User: The target is a ferric uptake regulation protein homolog from Euryarchaeota.

Target sequence: MWKERAMEEMKKAGLRLTPQRLKLIEVIEKIGGRHPTLKEVYEEVVKEFPTMSFSTLYSNLLIFRGLGLLDFFTLEGETRVEVNCEPHFNVIEREEIRDFVDEELIGEIERRLGRNVKVVNVFMEDRD

Starting nanobody, numbered sequentially along the chain: EVQLVESGGGVVQPGGSLRLSCAASGYPISRRNMYWYRQAAGIERELIASINPRGNEAYVDSVKGRFTISRDNSENTMYLQMNSLRAEDTGLYYCAKIGSYVFVSGNPSANPLYWGQGTLVTVSS

Folding the sequences together gives this model.
């Protein structure tokens, strides 16, 4: 339902659903759950819209963040897209990021820290 | 432990209205993606509406303009306002949330869901 939420939020904000924005929405629906870098999102969009600048992409992503549809986080010097706005863990191993949701564990961390927790990044050790 | 309890179902004439409630305990629903599903006899449950922690709403085409999802964070309760009801809206209505364990996939709808018990809506003349 991410695409449906994005379309509704654009309508509520009075923002035009241009072909470029629709393509960006479709790309984020397809790959957003894999925590893509901004460059990876850009590479997918320019396959159809080769004249789109990175700054135009970034401006549209900032609009989506302002609408509450996504957020950014940094991993190893790269800015990545996060579409999951529930409290969760990002489990990081090599090139893969997996979402993990454990309400009891989040709750225990929150109890000990005395504050609500939005995300916990967990860097896994190599197996060997 | 999270528990979800639906209420507000009943018998209504076509064109009528009902408001469903989903009372939650064990975790603030304001911090969860919350969903309404319905199930007509002989078919699979279908997603009809959702609301996320930021209050973004989504609806399937069959209910757009007729149904409105909302929540009251102080009562930890989600609602579904159903207007202009039709016979094809008859079914068992469930609220749901994503389960405690979510694995990365290309399709978020493959995540496990926790369900309430359901509340029956019958639209008949």
């Amino acid at each position: 339902m991410w695409k449906e939420r994005a379309m509704e939020e654009m309508k509520k904000a009075g923002l035009r659903l241009t072909p470029q924005r629709l393509k960006l929405i479709e790309v984020i629906e397809k790959i957003g759950g894999r925590h893509p870098t901004l460059k990876e999102v850009y590479e997918e969009v320019v396959k159809e819209f080769p004249t789109m600048s990175f700054s135009t992409l970034y401006s549209n992503l900032l609009i989506f963040r302002g609408l509450g549809l996504l957020d950014f986080f940094t991993l190893e010097g790269e800015t990545r897209v996060e579409v999951n706005c529930e409290p969760h863990f990002n489990v990081i191993e090599r090139e893969e990021i997996r979402d993990f949701v454990d309400e009891e564990l989040i709750g225990e961390i929150e109890r000990r820290l005395g504050r609500n927790v939005k995300v916990v990044n967990v860097f896994m050790e190599d197996r060997d | 432990e999270v528990q979800l309890v639906e209420s507000g179902g009943g018998v209504v004439q076509p064109g009528g209205s009902l408001r469903l409630s989903c009372a939650a305990s064990g975790y603030p629903i304001s911090r969860r993606n919350m969903y309404w599903y319905r199930q007509a006899a002989g078919i699979e449950r279908e997603l009809i509406a959702s609301i996320n922690p930021r209050g973004n709403e989504a609806y399937v085409d069959s209910v757009k303009g007729r149904f409105t999802i909302s929540r009251d964070n102080s009562e930890n309760t989600m609602y579904l306002q159903m207007n202009s009801l039709r016979a094809e809206d008859t079914g068992l209505y469930y609220c749901a949330k994503i389960g405690s364990y979510v694995f990365v996939s290309g399709n978020p709808s493959a995540n496990p869901l926790y369900w309430g018990q359901g509340t029956l809506v019958t639209v008949s003349s």

Advisor: All structures and binding outcomes here are computed predictions, with no experimental measurement behind them.

User: What does S100->P in the binder's CDR3 do?

Advisor: The variant is level by the score with its parent, the best design so far, so the change is dropped. Serine and proline both only graze target V101, D102 and E103. Binder V2 gains a contact with target E103, to no evident benefit.

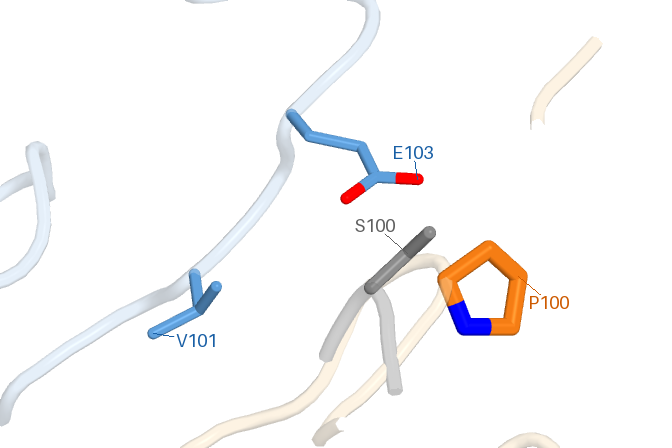
S100->P near target V101 and E103, with the old side chain gray, the new one orange and target residues blue. Each close-up shows one of several predicted models, with close polar atoms joined by dashes; the text follows the consensus of the predictions, so the two can differ.

User: What about R31->Y in CDR1?

Advisor: It is far inferior by the score. In the parent, binder R31 lies against target P87 and N116, forms a salt bridge with E110 and hydrogen bonds to the backbone of V117. The variant has no reliable predicted pose, but tyrosine lacks the charge for that salt bridge, a likely part of the loss.

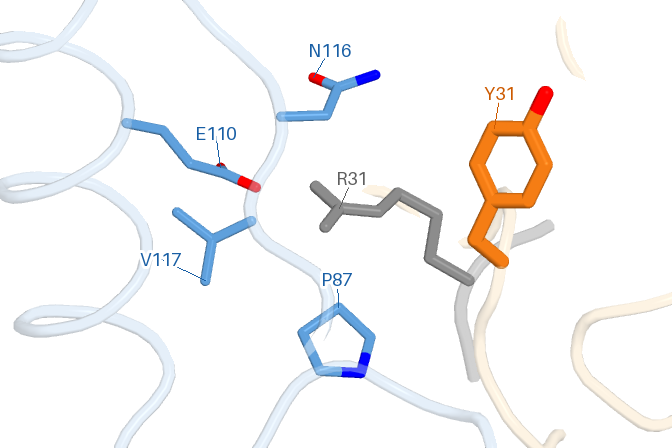
R31->Y with target P87, E110, N116 and V117.

User: How does V102->L in CDR3 fare?

Advisor: The score is essentially unchanged, and valine stays. Either side chain only brushes target D99, F100 and V101, so the extra carbon of leucine seems to find nothing to fill.

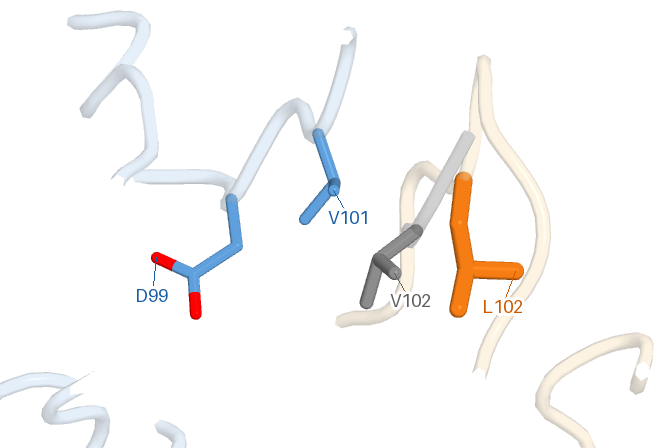
V102->L beside target D99 and V101.

User: And F103->R, at the next binder position?

Advisor: By the score, this variant is far inferior. Binder F103 makes only glancing contact with target R98 and D99 in this parent, and the variant cannot be placed with confidence, so the contacts do not explain so large a drop. A positive charge near target R98 may be unfavorable.

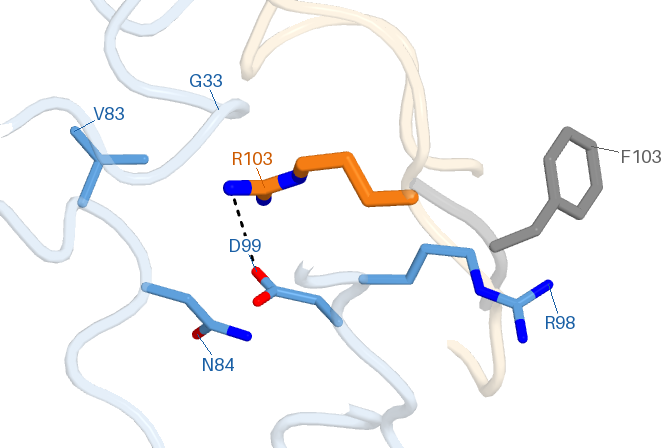
F103->R with target G33, V83, N84, R98 and D99.

User: What happens with E57->T in CDR2?

Advisor: It is superior by the score and becomes the parent. Binder E57 sits loosely beside target R5, E8 and E9, and threonine keeps those light contacts while just reaching K12. No new bond appears. Removing a negative charge near two target glutamates may contribute.

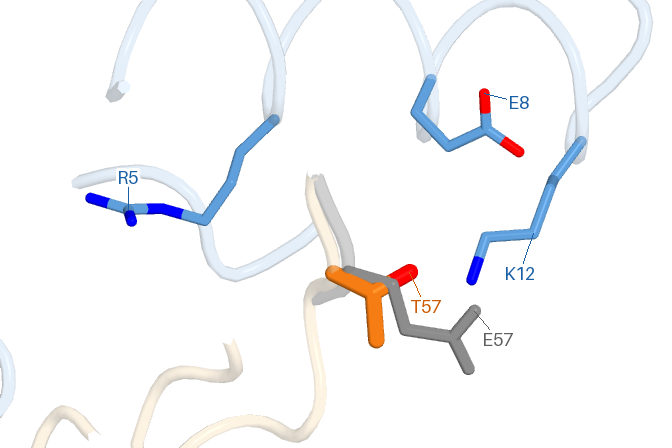
E57->T near target R5, E8 and K12.

User: With T57 in the binder, what does S100->P do?

Advisor: This time it is inferior by the score. Both residues again skim target V101, D102 and E103. Elsewhere, binder E1 gains a backbone hydrogen bond to target E104, and binder Y27 settles against target E103 and G107. These gains leave the decline unexplained, but the same change can evidently fare differently in different parents.

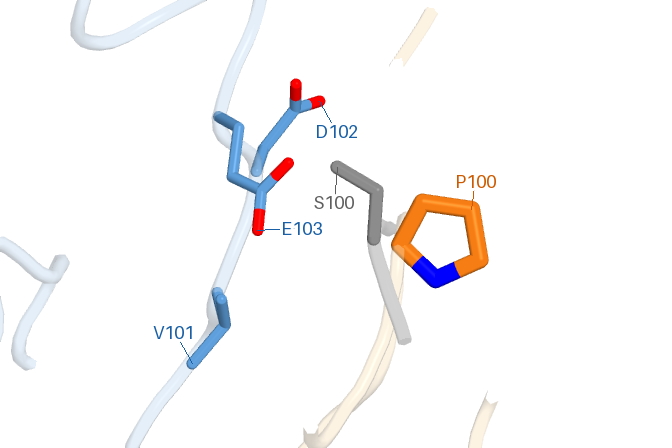
S100->P beside target V101, D102 and E103.

User: How about F103->W in CDR3?

Advisor: It roughly ties with the parent by the score, so phenylalanine is kept. In this parent, binder F103 rests against target V91, R98 and F100, all in strands. Tryptophan covers the same residues, and binder Y27 gains contact with target E103. The patch appears to accept a larger ring without rewarding it.

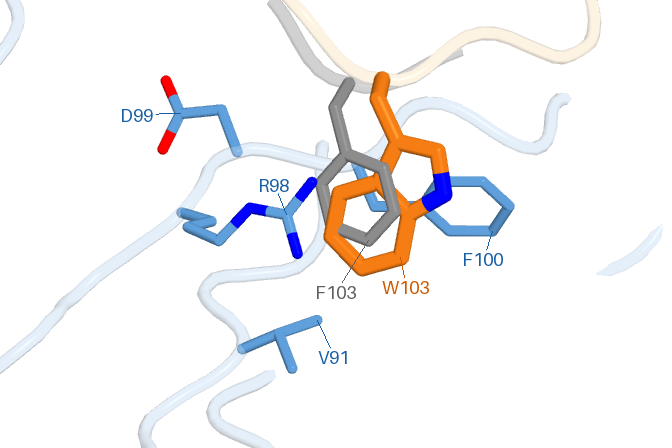
F103->W with target V91, R98, D99 and F100.

User: What comes of T57->N in CDR2?

Advisor: Asparagine is inferior to threonine by the score. It stays loosely near target R5, E8 and E9 but no longer reaches K12. New packing of binder Y27 on target E103, and of binder I98 on target V101, does not compensate. Both side chains are neutral, so threonine's branched shape may matter as well as its lack of charge.

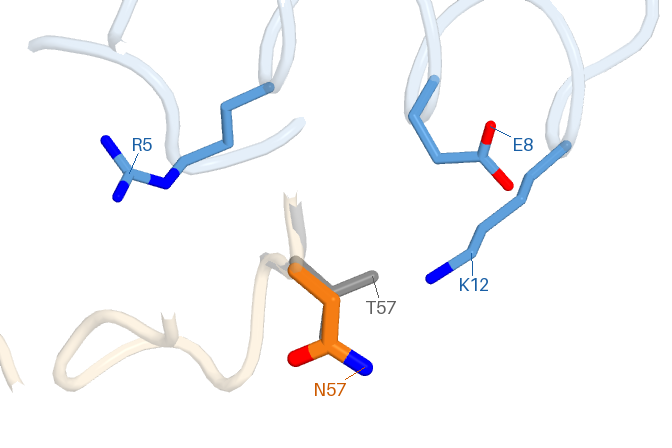
T57->N near target R5, E8 and K12.

User: And Y59->D, also in CDR2?

Advisor: The variant is inferior by the score. Binder Y59 lightly touches target M1 and E4, while aspartate reaches only E4. Trading a broad ring for a negative charge near that glutamate is a plausible cost, though the contacts are faint.

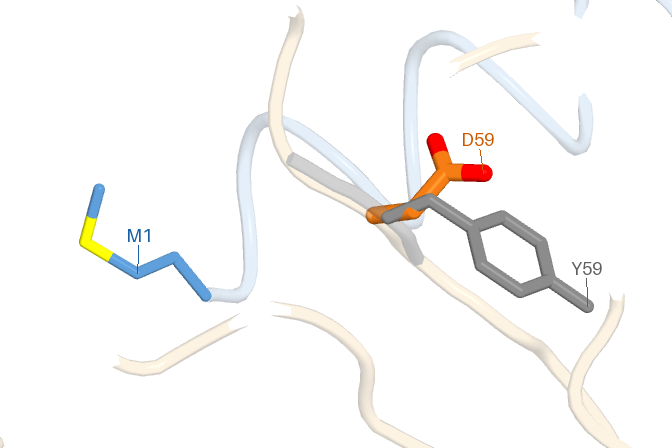
Y59->D beside target M1.

User: What does F103->M do in CDR3?

Advisor: It comes out inferior by the score. Methionine keeps the contacts with target R98 and F100 but loses V91. Binder R32 also shifts its packing from target E103 to E86 and P87, while binder Y27 meets target E103. Since phenylalanine and tryptophan both reach V91 and fare alike, this patch seems to prefer an aromatic ring.

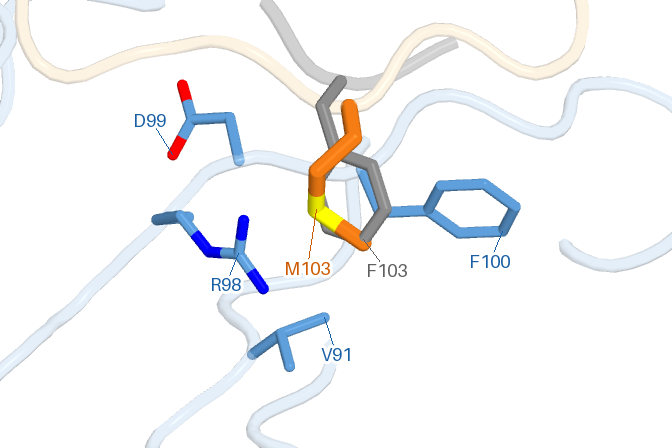
F103->M with target V91, R98, D99 and F100.

User: How does R31->K in CDR1 compare?

Advisor: It is far inferior by the score. No dependable pose emerges to show what becomes of arginine's contacts with target P87, E110, N116 and V117. Lysine keeps the positive charge, so charge alone appears insufficient. Arginine's flat guanidinium group, with several hydrogen bond donors, may be needed to engage target E110 and the V117 backbone together.

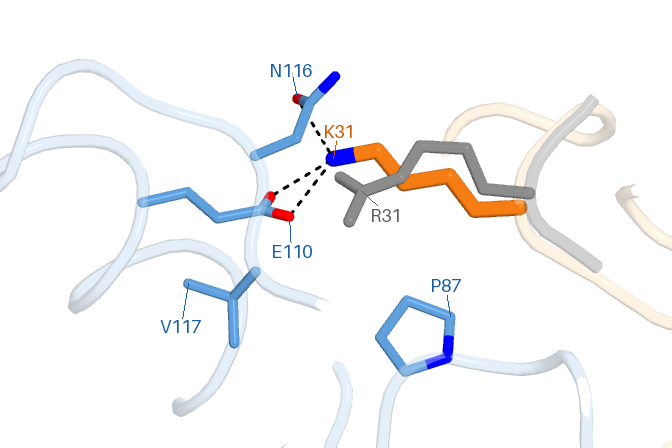
R31->K with target P87, E110, N116 and V117.

User: What about Y27->F in CDR1 together with I98->Y and Y101->G in CDR3?

Advisor: The combination is superior by the score, and all three changes pass into the new parent. Binder Y27 grazes target P87, E103, I106 and E110, whereas F27 grazes only E103. Binder Y98 presses against target E86, which I98 hardly reaches. Binder G101 gives up the tyrosine's packing on target F100 and D102 but keeps the main-chain hydrogen bond with target V101, which needs no side chain.

Elsewhere, binder N33 and S100 gain hydrogen bonds to target N84 and D102 respectively, and binder N52 loses its packing on target R5. Glycine may let the loop settle differently, but this variant cannot assign credit to any one change.

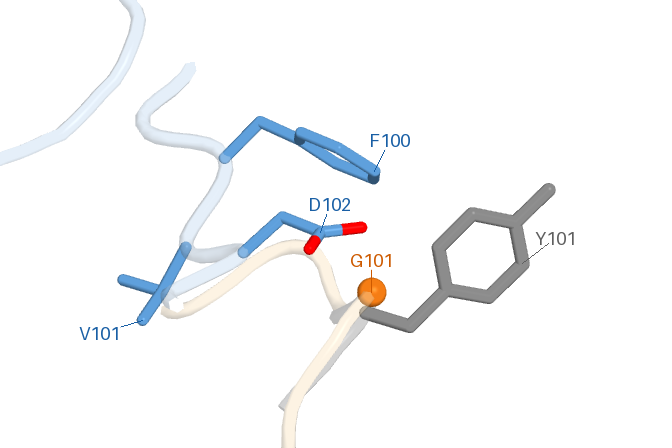
Y101->G with target F100, V101 and D102.

User: What about R31->T in CDR1 together with N52->S and N56->S in CDR2?

Advisor: By the score, this combination is far inferior. In the parent, binder R31 bonds to target E110 and V117, and binder N52 lies against target C85. Binder N56 contacts target R5 and E9, hydrogen bonding to E9 and the L67 backbone. The shorter replacements may fall short of these partners, but the variant's pose is too uncertain to tell. Losing R31 could be enough, given its other replacements, so the serines cannot be judged separately.

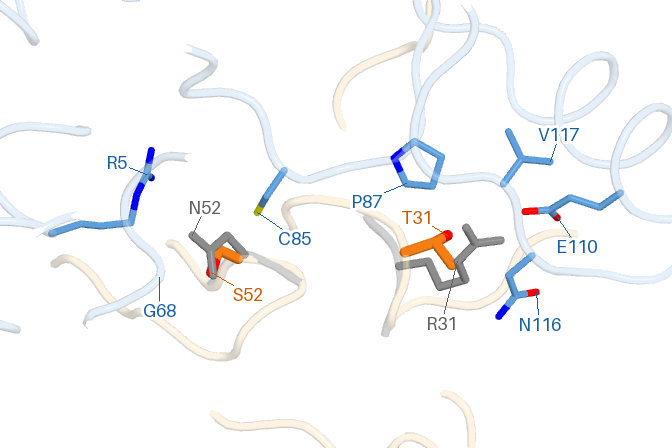
R31->T and N52->S, with the variant laid onto the parent's pose, near target R5, G68, C85, P87, E110, N116 and V117.

User: How does S100->Y in CDR3 turn out?

Advisor: Tyrosine is far inferior by the score. In this parent, binder S100 hydrogen bonds to target D102 and the backbone of E103, and also nestles against E103. Tyrosine lies against target E103 and E104 but makes neither bond. Its hydroxyl probably sits too far from the loop to replace serine's.

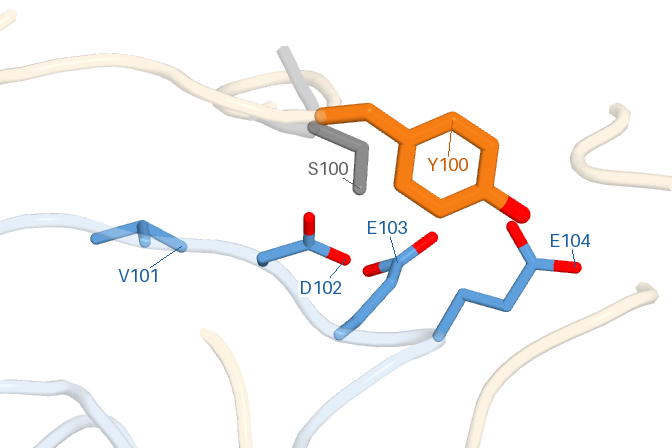
S100->Y with target V101, D102, E103 and E104.

User: And A58->D in CDR2?

Advisor: That change is inferior by the score. Binder A58 tucks against target M1, E4 and R5, whereas aspartate retains only M1. The hydrogen bond from binder N33 to target N84 also disappears. A carboxylate near target E4 probably suits this spot less than a small methyl group does.

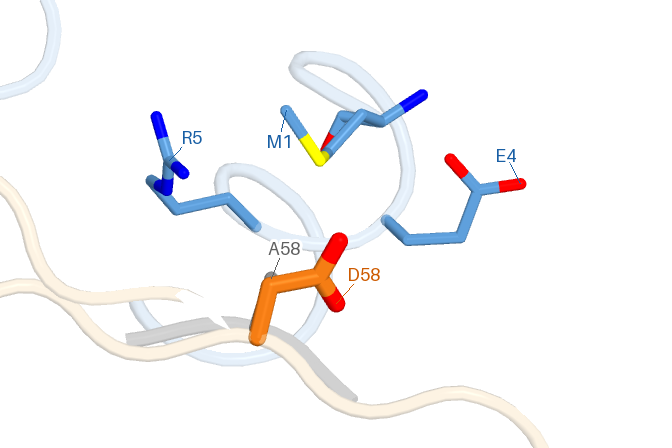
A58->D beside target M1, E4 and R5.

User: What is the effect of K97->N in CDR3?

Advisor: The result is far inferior by the score. Binder K97 forms a salt bridge with target E103, while the shorter, neutral asparagine makes no lasting target contact. Binder F27 gains packing on target E103, but binder R31, N33 and N52 lose contacts with target N116, N84 and C85 respectively. The salt bridge may therefore help position the other loops too.

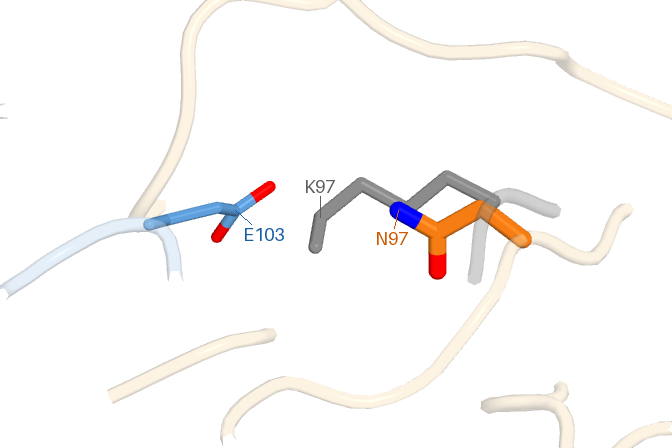
K97->N beside target E103.

User: What does F27->Y in CDR1 do?

Advisor: It is superior by the score and is carried forward. Binder F27 only brushes target E103, whereas tyrosine lies along the target helix at E103, I106, G107 and E110 and hydrogen bonds to E110. The hydroxyl is the only chemical difference, so that bond likely holds the ring against the helix.

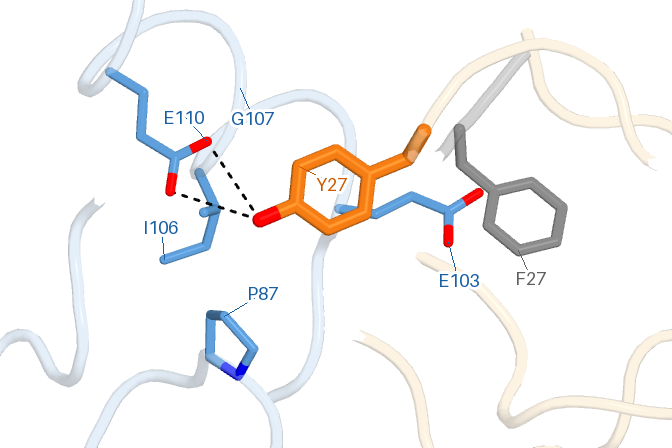
F27->Y with target P87, E103, I106, G107 and E110.

User: Which design is best overall?

Advisor: It is the variant with Y27 restored: EVQLVESGGGVVQPGGSLRLSCAASGYPISRRNMYWYRQAAGIERELIASINPRGNTAYVDSVKGRFTISRDNSENTMYLQMNSLRAEDTGLYYCAKYGSGVFVSGNPSANPLYWGQGTLVTVSS

It is far superior to the start by the score, and its interface is predicted with confidence. It carries E57->T, I98->Y and Y101->G, with the separate contributions of the latter two unresolved.

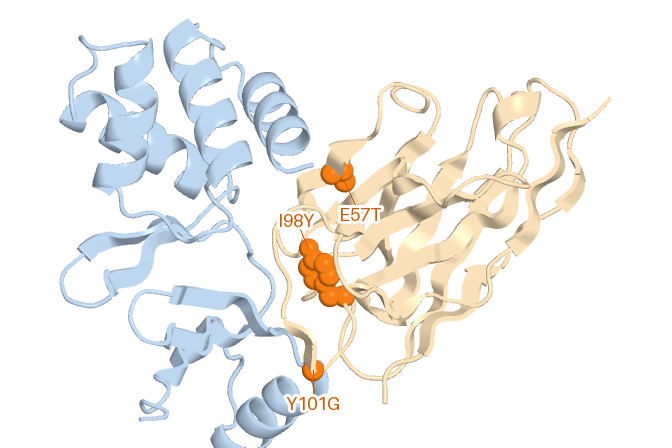
The whole final complex, with the target pale blue, the binder pale orange and side chains that differ from the start as orange spheres.

User: What does this target want from a binder?

Advisor: The predictions favor positive side chains facing the target's glutamates. Binder R31 pairs with target E110, and even lysine is a poor substitute. Binder K97 pairs with target E103. Binder R32 bridges to target E86 and E103, though no variant tests it.

They also favor aromatic rings at two binder sites: tyrosine at 27, along the target helix bearing E110, and phenylalanine or tryptophan at 103, over target V91, R98 and F100. In the best design, binder G101, V102 and V104 make main-chain hydrogen bonds with the target strand at V101 and D99, and binder Y98 rests on target V101. Small side chains are preferred at binder 57, 58 and 100, namely threonine, alanine and serine.

The predictions argue against acidic residues at binder 57 to 59, near target E4, E8 and E9. They also disfavor proline or tyrosine at binder 100, methionine or arginine at 103, and giving up R31 or K97.